Q: How does a nanobody hold a site that mixes greasy side chains with charged and polar ones, spread over a helix, a strand and loops? The target is a plasmid stabilization protein from Gammaproteobacteria.

Target sequence: MRMIKTRFYIQQLQMILKYIALDNPYAALGFEKELQAKLNLVLTQPYLCRASRYMDDPSYRDLIHQGYTLIYKIHKDHLLLLDIFKWQVR

Starting nanobody: DVQLVESGGGLVQPGGSLRLSCAASGFTFNLLSMGWFRQAPGKEREFIGAIRIPWGLIWYAYSEKGRFTISRDNSKNTLYLQMNSLRPEDTAVYYCAAEISNRILDRYEWYWGQGTLVTVSS

Folding the sequences together gives this model.
């Protein structure tokens, strides 16, 4: 099973990593490394994460990482990474 | 200029319903999310729920018990909050908020409406 990252997902992850790195560059590296480890596990067990509570389609899953929500969709031959975000009050 | 204007607040009896509206203008690019918050007197601002614009995904605060429904019209200029089975503890100022990505400053920016007061009392 392959992992496919949307352009939007890549852009959002890059913005998050830059934000974290302004505070602590080592925290940004840790965030990315630990996220990749979780994604590698998801590739072997695609239904490990909970079904998205916002969609009626169980093929959409929510991966929680350090308060961020990563949304992916399960296809027969790949995982599609759609988005990563955190809703925050200013 | 980016503007968010809430309307539809007022006095309602317990068990009643209200629909809040948020008219958005000046958002033409980089809009990521819109959502609803509330602040009761003496309490911190509380997240209710939001819509993620690129995917149309709607999510609610974990504490939300299914009484509130978020929607957005086909023009995508107005966000709604349908509130049913209202209780006195729902009394608060309700705020609309929007999130954009500021790619020049590599940060997320938040815009807030003025709020609309909802009072639930007999």
């Amino acid at each position: 099973m392959r992992m496919i990252k949307t352009r939007f997902y890549i852009q959002q992850l890059q913005m998050i990593l830059k934000y974290i790195a302004l505070d602590n560059p080592y925290a940004a590296l840790g965030f990315e490394k630990e996220l990749q480890a979780k994604l590698n596990l998801v590739l072997t067990q695609p239904y490990l994460c909970r079904a998205s509570r916002y969609m009626d389609d169980p093929s959409y899953r929510d991966l929680i990482h350090q308060g961020y929500t990563l949304i992916y969709k399960i296809h027969k031959d790949h995982l599609l990474l759609l988005d990563i975000f955190k809703w925050q009050v200013r | 200029d980016v503007q968010l204007v809430e309307s539809g607040g007022g006095l309602v009896q317990p068990g009643g319903s209200l629909r809040l509206s948020c008219a958005a203008s000046g958002f033409t690019f980089n809009l990521l999310s819109m959502g609803w918050f509330r602040q009761a007197p003496g309490k911190e601002r509380e997240f209710i729920g939001a819509i993620r614009i690129p995917w149309g995904l709607i999510w609610y605060a974990y504490s939300e018990k299914g009484r509130f429904t978020i929607s957005r019209d086909n023009s995508k200029n107005t966000l709604y909050l349908q509130m049913n089975s209202l209780r006195p503890e729902d009394t608060a100022v309700y705020y609309c908020a929007a999130e954009i990505s500021n790619r020049i400053l590599d940060r997320y920016e938040w815009y807030w409406g003025q709020g609309t007061l909802v009072t639930v009392s007999s």

A: It has to bury the hydrophobic groups while giving the polar ones partners. At the start, binder S33, F37, F47, A50, W59 and W110 surround target W87, binder R52 forms a salt bridge with target D83, and CDR3 reaches the helix around target M15. Numbering runs sequentially along each chain. Every structure and binding effect here is computed, not measured.

Q: What's the binding verdict on P54Y/W55N/L57W?

A: Unfavorable: weaker predicted binding. In the starting CDR2, P54 and W55 rest on target F8, W55 also covers target L82 and D83, and L57 meets target M55 and I71. The candidate has no reliable pose, so the loss cannot be traced to particular contacts.

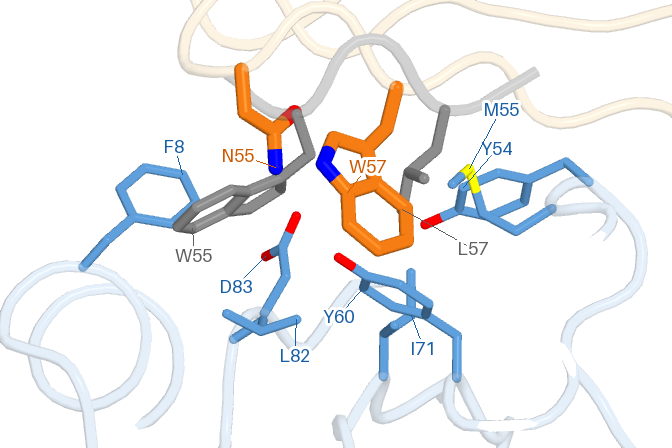
L57W and W55N near target F8, M55, I71 and D83, with old side chains gray, new ones orange and target residues blue. Dashes in these pictures mark polar contacts in a single prediction; a bond that most other predictions lack is treated as absent in the text.

Q: Is E99Q/D106N/W110H predicted to improve on the starting design?

A: Yes, and it becomes the current lead. E99 has no steady partner, whereas Q99 hydrogen-bonds to the backbone of target K86 and lies against target W87. N106 still touches target K18 but gives up the salt bridge, and position 110 moves from target W87 to Q88. An amide can donate a hydrogen bond that a carboxylate cannot, which may help, though no mutation is isolated.

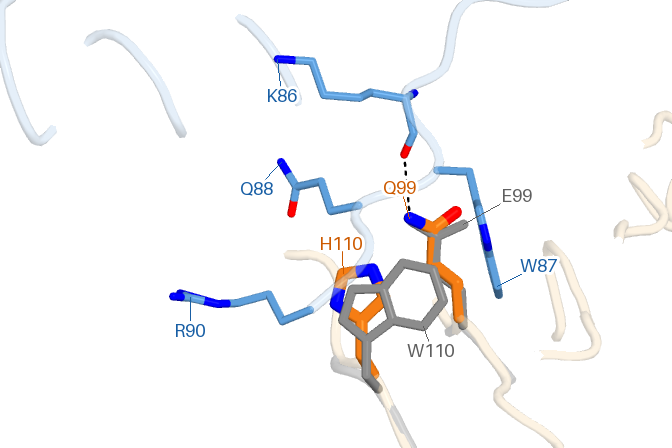
W110H and E99Q beside target K86, W87 and Q88.

Q: Following L32I/W55F/I58Y, how does the binder compare with the current lead?

A: It is predicted to bind worse. F55 touches target T6, F8 and L82, but lacks tryptophan's ring NH and loses the hydrogen bond to target D83. I32 stays on target F8, and position 58 remains peripheral. Hydrogen bonds to target R53 and K86 also disappear, so lost polar contacts may be the cost.

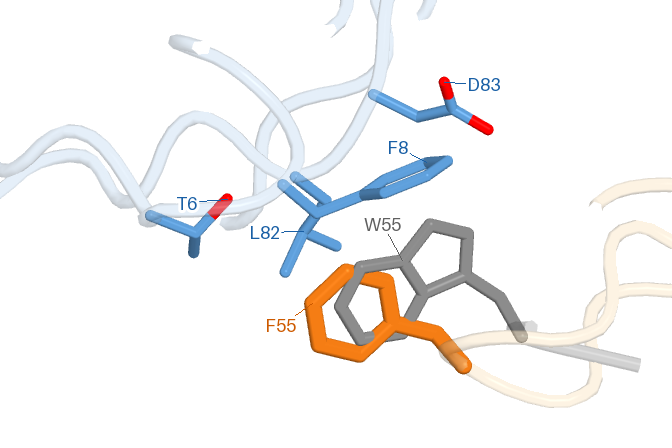
W55F among target T6, F8, L82 and D83.

Q: Does S33N/S101R/H110Y weaken or strengthen the grip?

A: It greatly weakens the predicted grip. R101 and Y110 add hydrogen bonds to target Q12 and the K86 backbone, respectively. However, N33 only grazes target W87, binder L32 and W55 leave target F8, and W55 loses its hydrogen bond to target D83. The new bonds apparently fail to repay those losses.

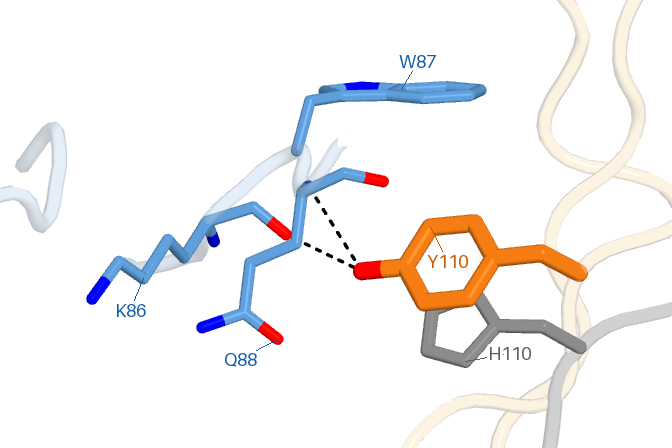
H110Y beside target K86, W87 and Q88.

Q: What's the verdict on S33I/R107L/Y108P?

A: Favorable: stronger predicted binding, making this the current lead. R107 merely brushes target M15, while L107 settles against target K18, Y19 and L22. P108 keeps target M15 and adds Y19, and I33 stays on target W87. Nonpolar side chains plausibly suit this helix face, where even lysine offers a hydrocarbon stem, but the credit cannot be divided.

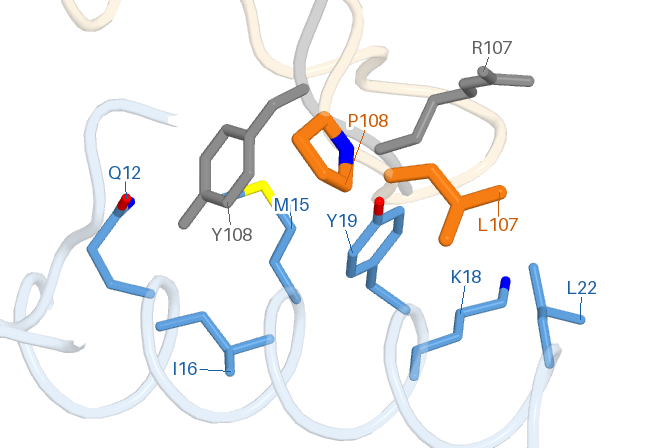
Y108P and R107L along target M15, K18, Y19 and L22.

Q: Is I53V/N106P/L107R an improvement?

A: No, a large predicted step backward. R107 retains only target Y19 of leucine's partners. P106 picks up target K18 and L22, but binder L105 loses its backbone hydrogen bond to that lysine, and binder L32 and P108 leave target M15. Position 53 has no steady contact either way. A charge probably fits this greasy patch poorly.

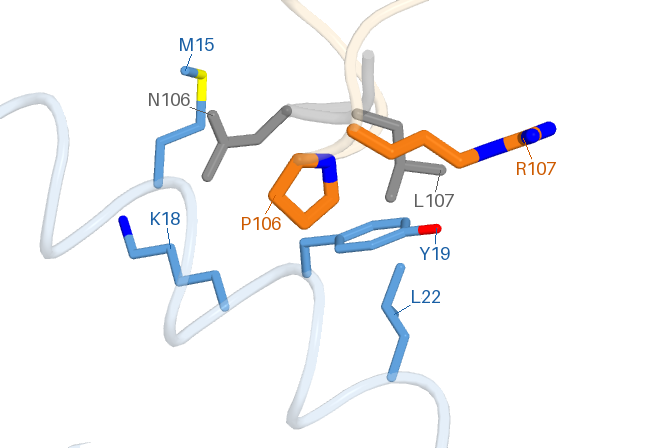
N106P and L107R near target K18, Y19 and L22, with the old binder laid onto the new pose.

Q: How does the binder compare after R52F/Q99Y/H110S?

A: It is expected to bind far worse. In the current lead, R52 pairs with target D83, Q99 bonds to the target K86 backbone, and H110 touches target Q88. Phenylalanine cannot form a salt bridge, but without a dependable pose that explanation remains an inference.

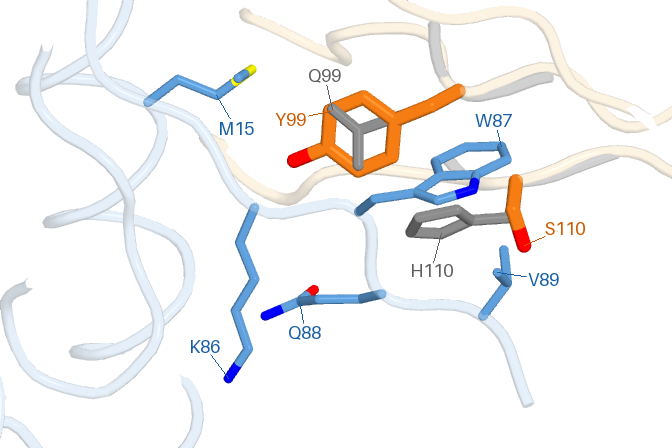
Q99Y and H110S near target K86, W87 and Q88, laid onto the earlier design's pose.

Q: Does L32Y/N106Y/L107Y tighten or loosen the hold?

A: It loosens the modelled hold considerably. Y32 loses target M15, and Y107 only skims target Y19 where leucine spans K18, Y19 and L22. Y106 does reach target M15 and Y19, but the L105 backbone bond goes. These rings may be too bulky to seat together.

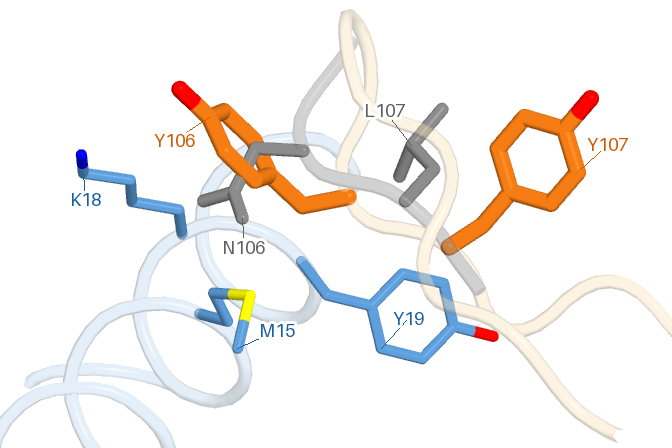
N106Y and L107Y near target M15, K18 and Y19, with the old binder laid onto the new pose.

Q: What's the verdict on R52L/L107Y/H110D?

A: Unfavorable: much weaker predicted binding. This removes the arginine paired with target D83, the leucine on the target helix and the histidine at target Q88. No trustworthy pose emerges to show what their replacements do.

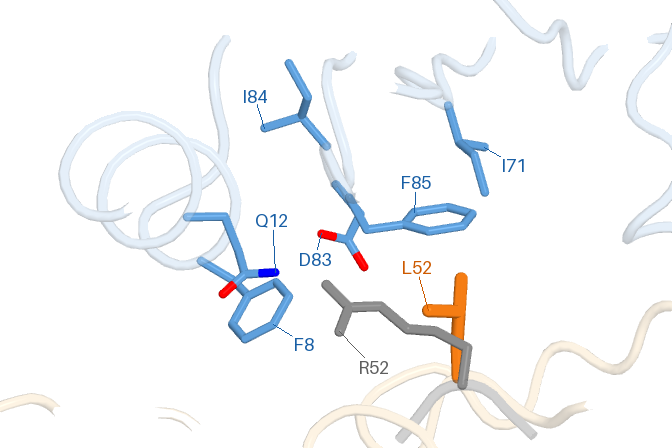
R52L near target F8, D83 and F85.

Q: Is M34Q/P54I/S101R predicted to beat the current lead?

A: Yes, an improvement, and all three mutations carry forward. S101 hardly reaches target M15, while the longer R101 lies along target Q11 and M15. I54 keeps target F8 as binder W55 shifts from it to target M55, and position 34 has no steady contact. S101R also appears in a much weaker candidate, so its added reach cannot simply take the credit.

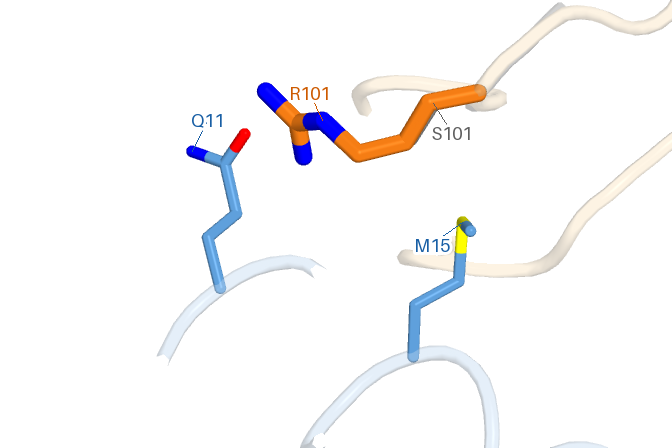
S101R beside target Q11 and M15.

Q: Following F29S/I100A/I104V, how does binding compare?

A: It is predicted to be comparable, so the current lead stays. None of these positions holds the target steadily before or after, which probably explains the tolerance. Binder R52 regains a hydrogen bond to target Q12 without evident benefit.

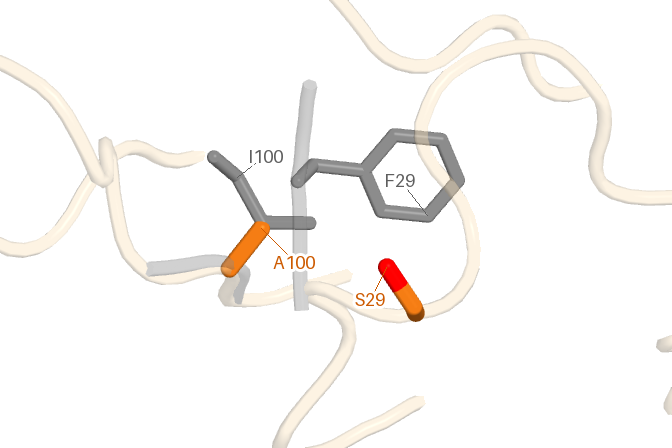
F29S and I100A, with the old binder laid onto the new pose and no target residue close enough to draw.

Q: Does R52L/L57D/Q99P weaken or strengthen the grip?

A: It sharply weakens the predicted grip. The candidate cannot be placed reliably, but chemistry suggests reasons. L52 cannot pair with target D83, D57 puts a charge where leucine meets target Y54 and M55, and P99 lacks the amide that bonds to target K86.

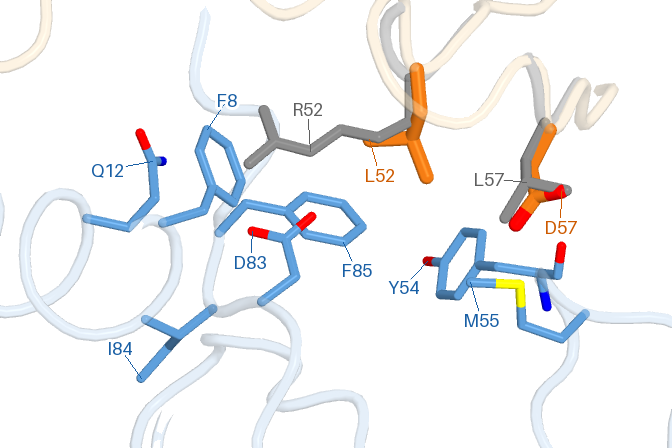
R52L and L57D near target Y54, M55 and D83, laid onto the earlier design's pose.

Q: And the verdict on R52L/A97Q/L105V?

A: Unfavorable: far weaker computed binding. In the current lead, small A97 sits against target W87 and the L105 backbone bonds to target K18. The new arrangement is uncertain, as with the earlier R52 replacements, which points toward the missing salt bridge without isolating it.

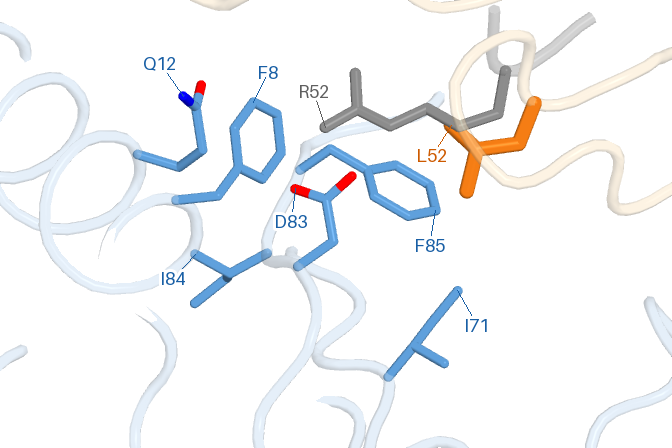
R52L beside target D83, I84 and F85.

Q: Does I33S/L107R/H110F improve on the current lead?

A: No, it is a major predicted setback. S33 still touches target W87, and position 110 moves there from target V89. R107 keeps target Y19 but loses K18 and L22, while binder L32 and N106 leave target M15. Poorer coverage of the helix is a likely contributor.

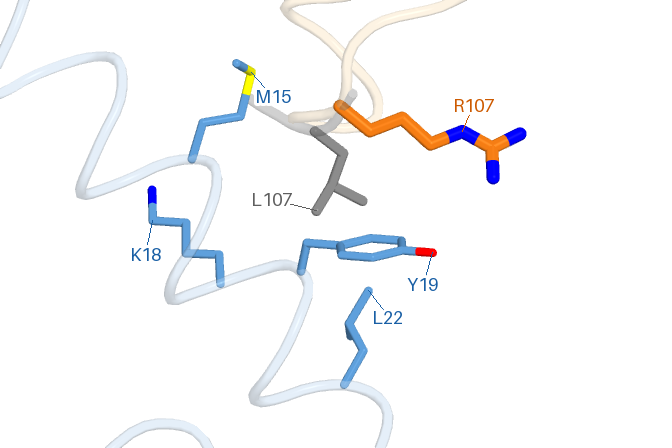
L107R facing target K18, Y19 and L22.

Q: Where does A50M/L57H/L107R leave the binder?

A: Far below the current lead in predicted binding. Methionine may crowd target W87 where alanine fits, and the leucines on target Y54 and M55 and on the helix both turn polar. No convincing pose is available to check these ideas.

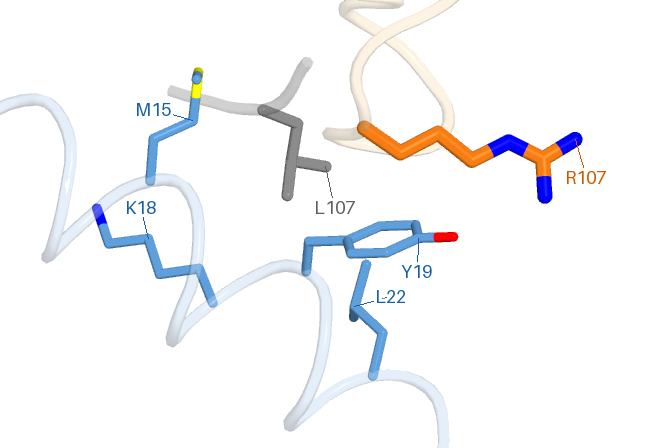
L107R near target M15, K18, Y19 and L22.

Q: What does A97F/N106M/L107Y do to the grip?

A: It is predicted to weaken it greatly. A97 touches target W87, N106 meets target M15, and L107 lies farther along that helix. All three grow larger, so crowding is plausible, although the new contacts are unresolved.

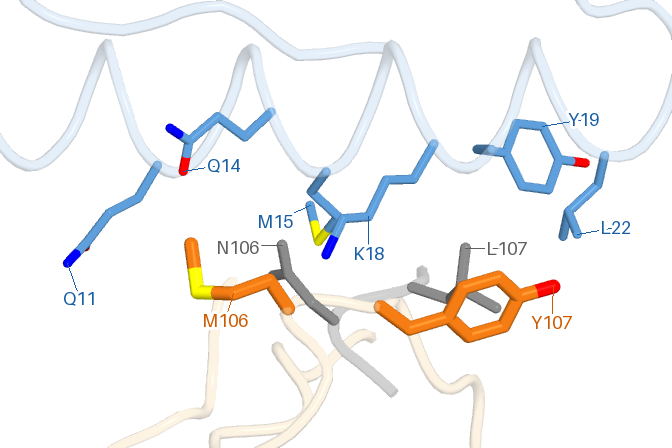
L107Y and N106M along target M15, K18, Y19 and L22.

Q: What's the binding verdict on I33L/Q99S/P108Y?

A: Unfavorable: much weaker predicted binding. L33 keeps target W87, but S99 scarcely reaches it and loses the bond to the target K86 backbone, presumably being too short. Y108 gains a hydrogen bond to target Q12 while giving up proline's contact with target Y19. Either loss could matter.

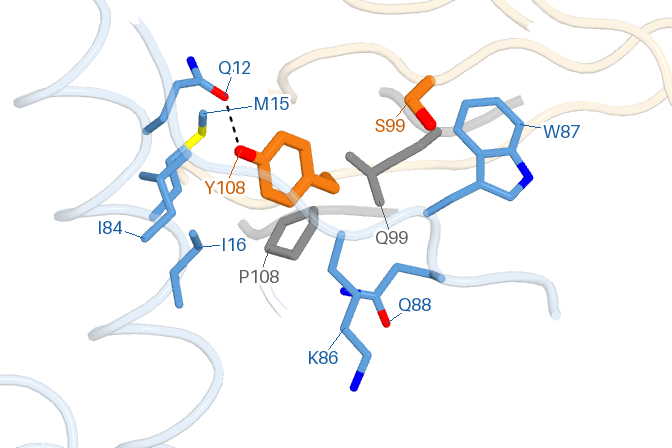
P108Y and Q99S near target Q12, M15, K86 and W87.

Q: Is R52W/R101Y/H110V an improvement?

A: No, a large predicted step backward. It replaces the arginines at target D83 and at target Q11 and M15, plus the histidine at target V89. The pose is again uncertain, and tryptophan's bulk is unlikely to substitute for the charge of R52.

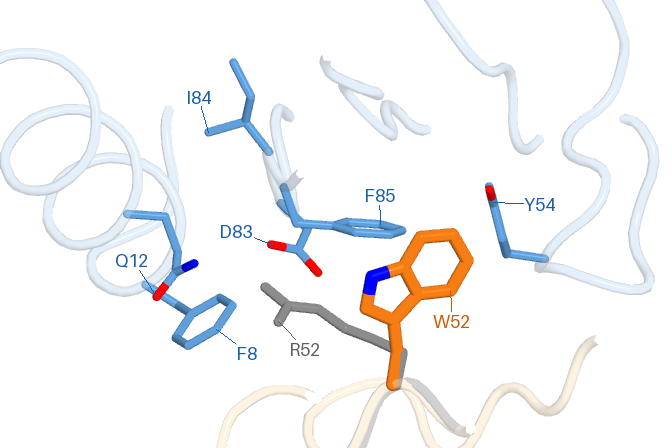
R52W near target F8, D83 and F85, laid onto the earlier design's pose.

Q: Following A97K/N106V/L107F, how does the binder compare?

A: It is predicted to bind far worse. F107 retains all of leucine's partners, and K97 keeps target W87 while bonding to the target Q88 backbone. Yet V106 barely reaches target M15, binder R101 leaves target Q11, and the L105 backbone bond to target K18 vanishes. These contacts only partly explain so large a drop.

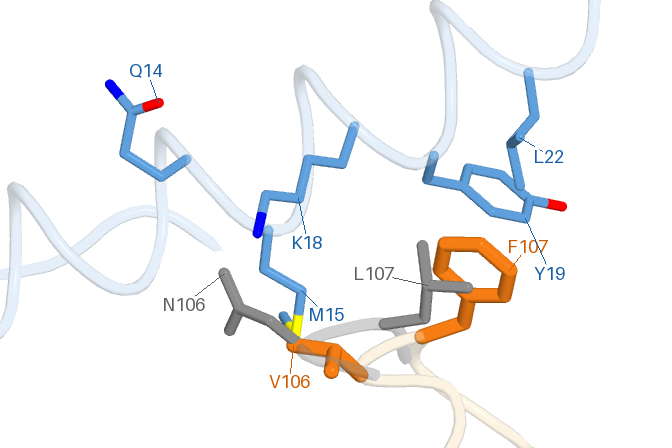
L107F and N106V beside target M15, K18, Y19 and L22.

Q: Which design comes out best overall?

A: The one combining E99Q/D106N/W110H, S33I/R107L/Y108P and M34Q/P54I/S101R. Its predicted binding is far better than the start's, with moderate confidence in the interface.

Final sequence: DVQLVESGGGLVQPGGSLRLSCAASGFTFNLLIQGWFRQAPGKEREFIGAIRIIWGLIWYAYSEKGRFTISRDNSKNTLYLQMNSLRPEDTAVYYCAAQIRNRILNLPEHYWGQGTLVTVSS

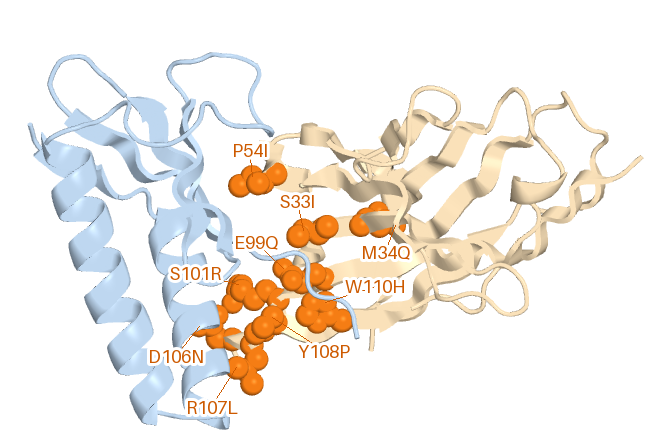
The whole final complex, with the target pale blue, the binder pale orange and side chains that differ from the start as orange spheres.

Q: So what does this target want from a binder?

A: The predictions favor a largely hydrophobic pocket for target W87, built from binder I33, F37, F47 and W59 with small alanines at 50 and 97. They favor specific polar partners nearby: arginine at 52 and tryptophan at 55 for target D83, and glutamine at 99 for the target K86 backbone. On the helix, they favor aliphatic packing, with binder I54 on target F8 and binder L107 and P108 across target M15, K18, Y19 and L22, alongside the binder's L105 backbone bond.

They disfavor candidates that replace R52, enlarge A50 or A97, or put arginine or an aromatic ring at 107. Because the mutations come in groups, each preference is an inference, best supported at binder positions 52 and 107.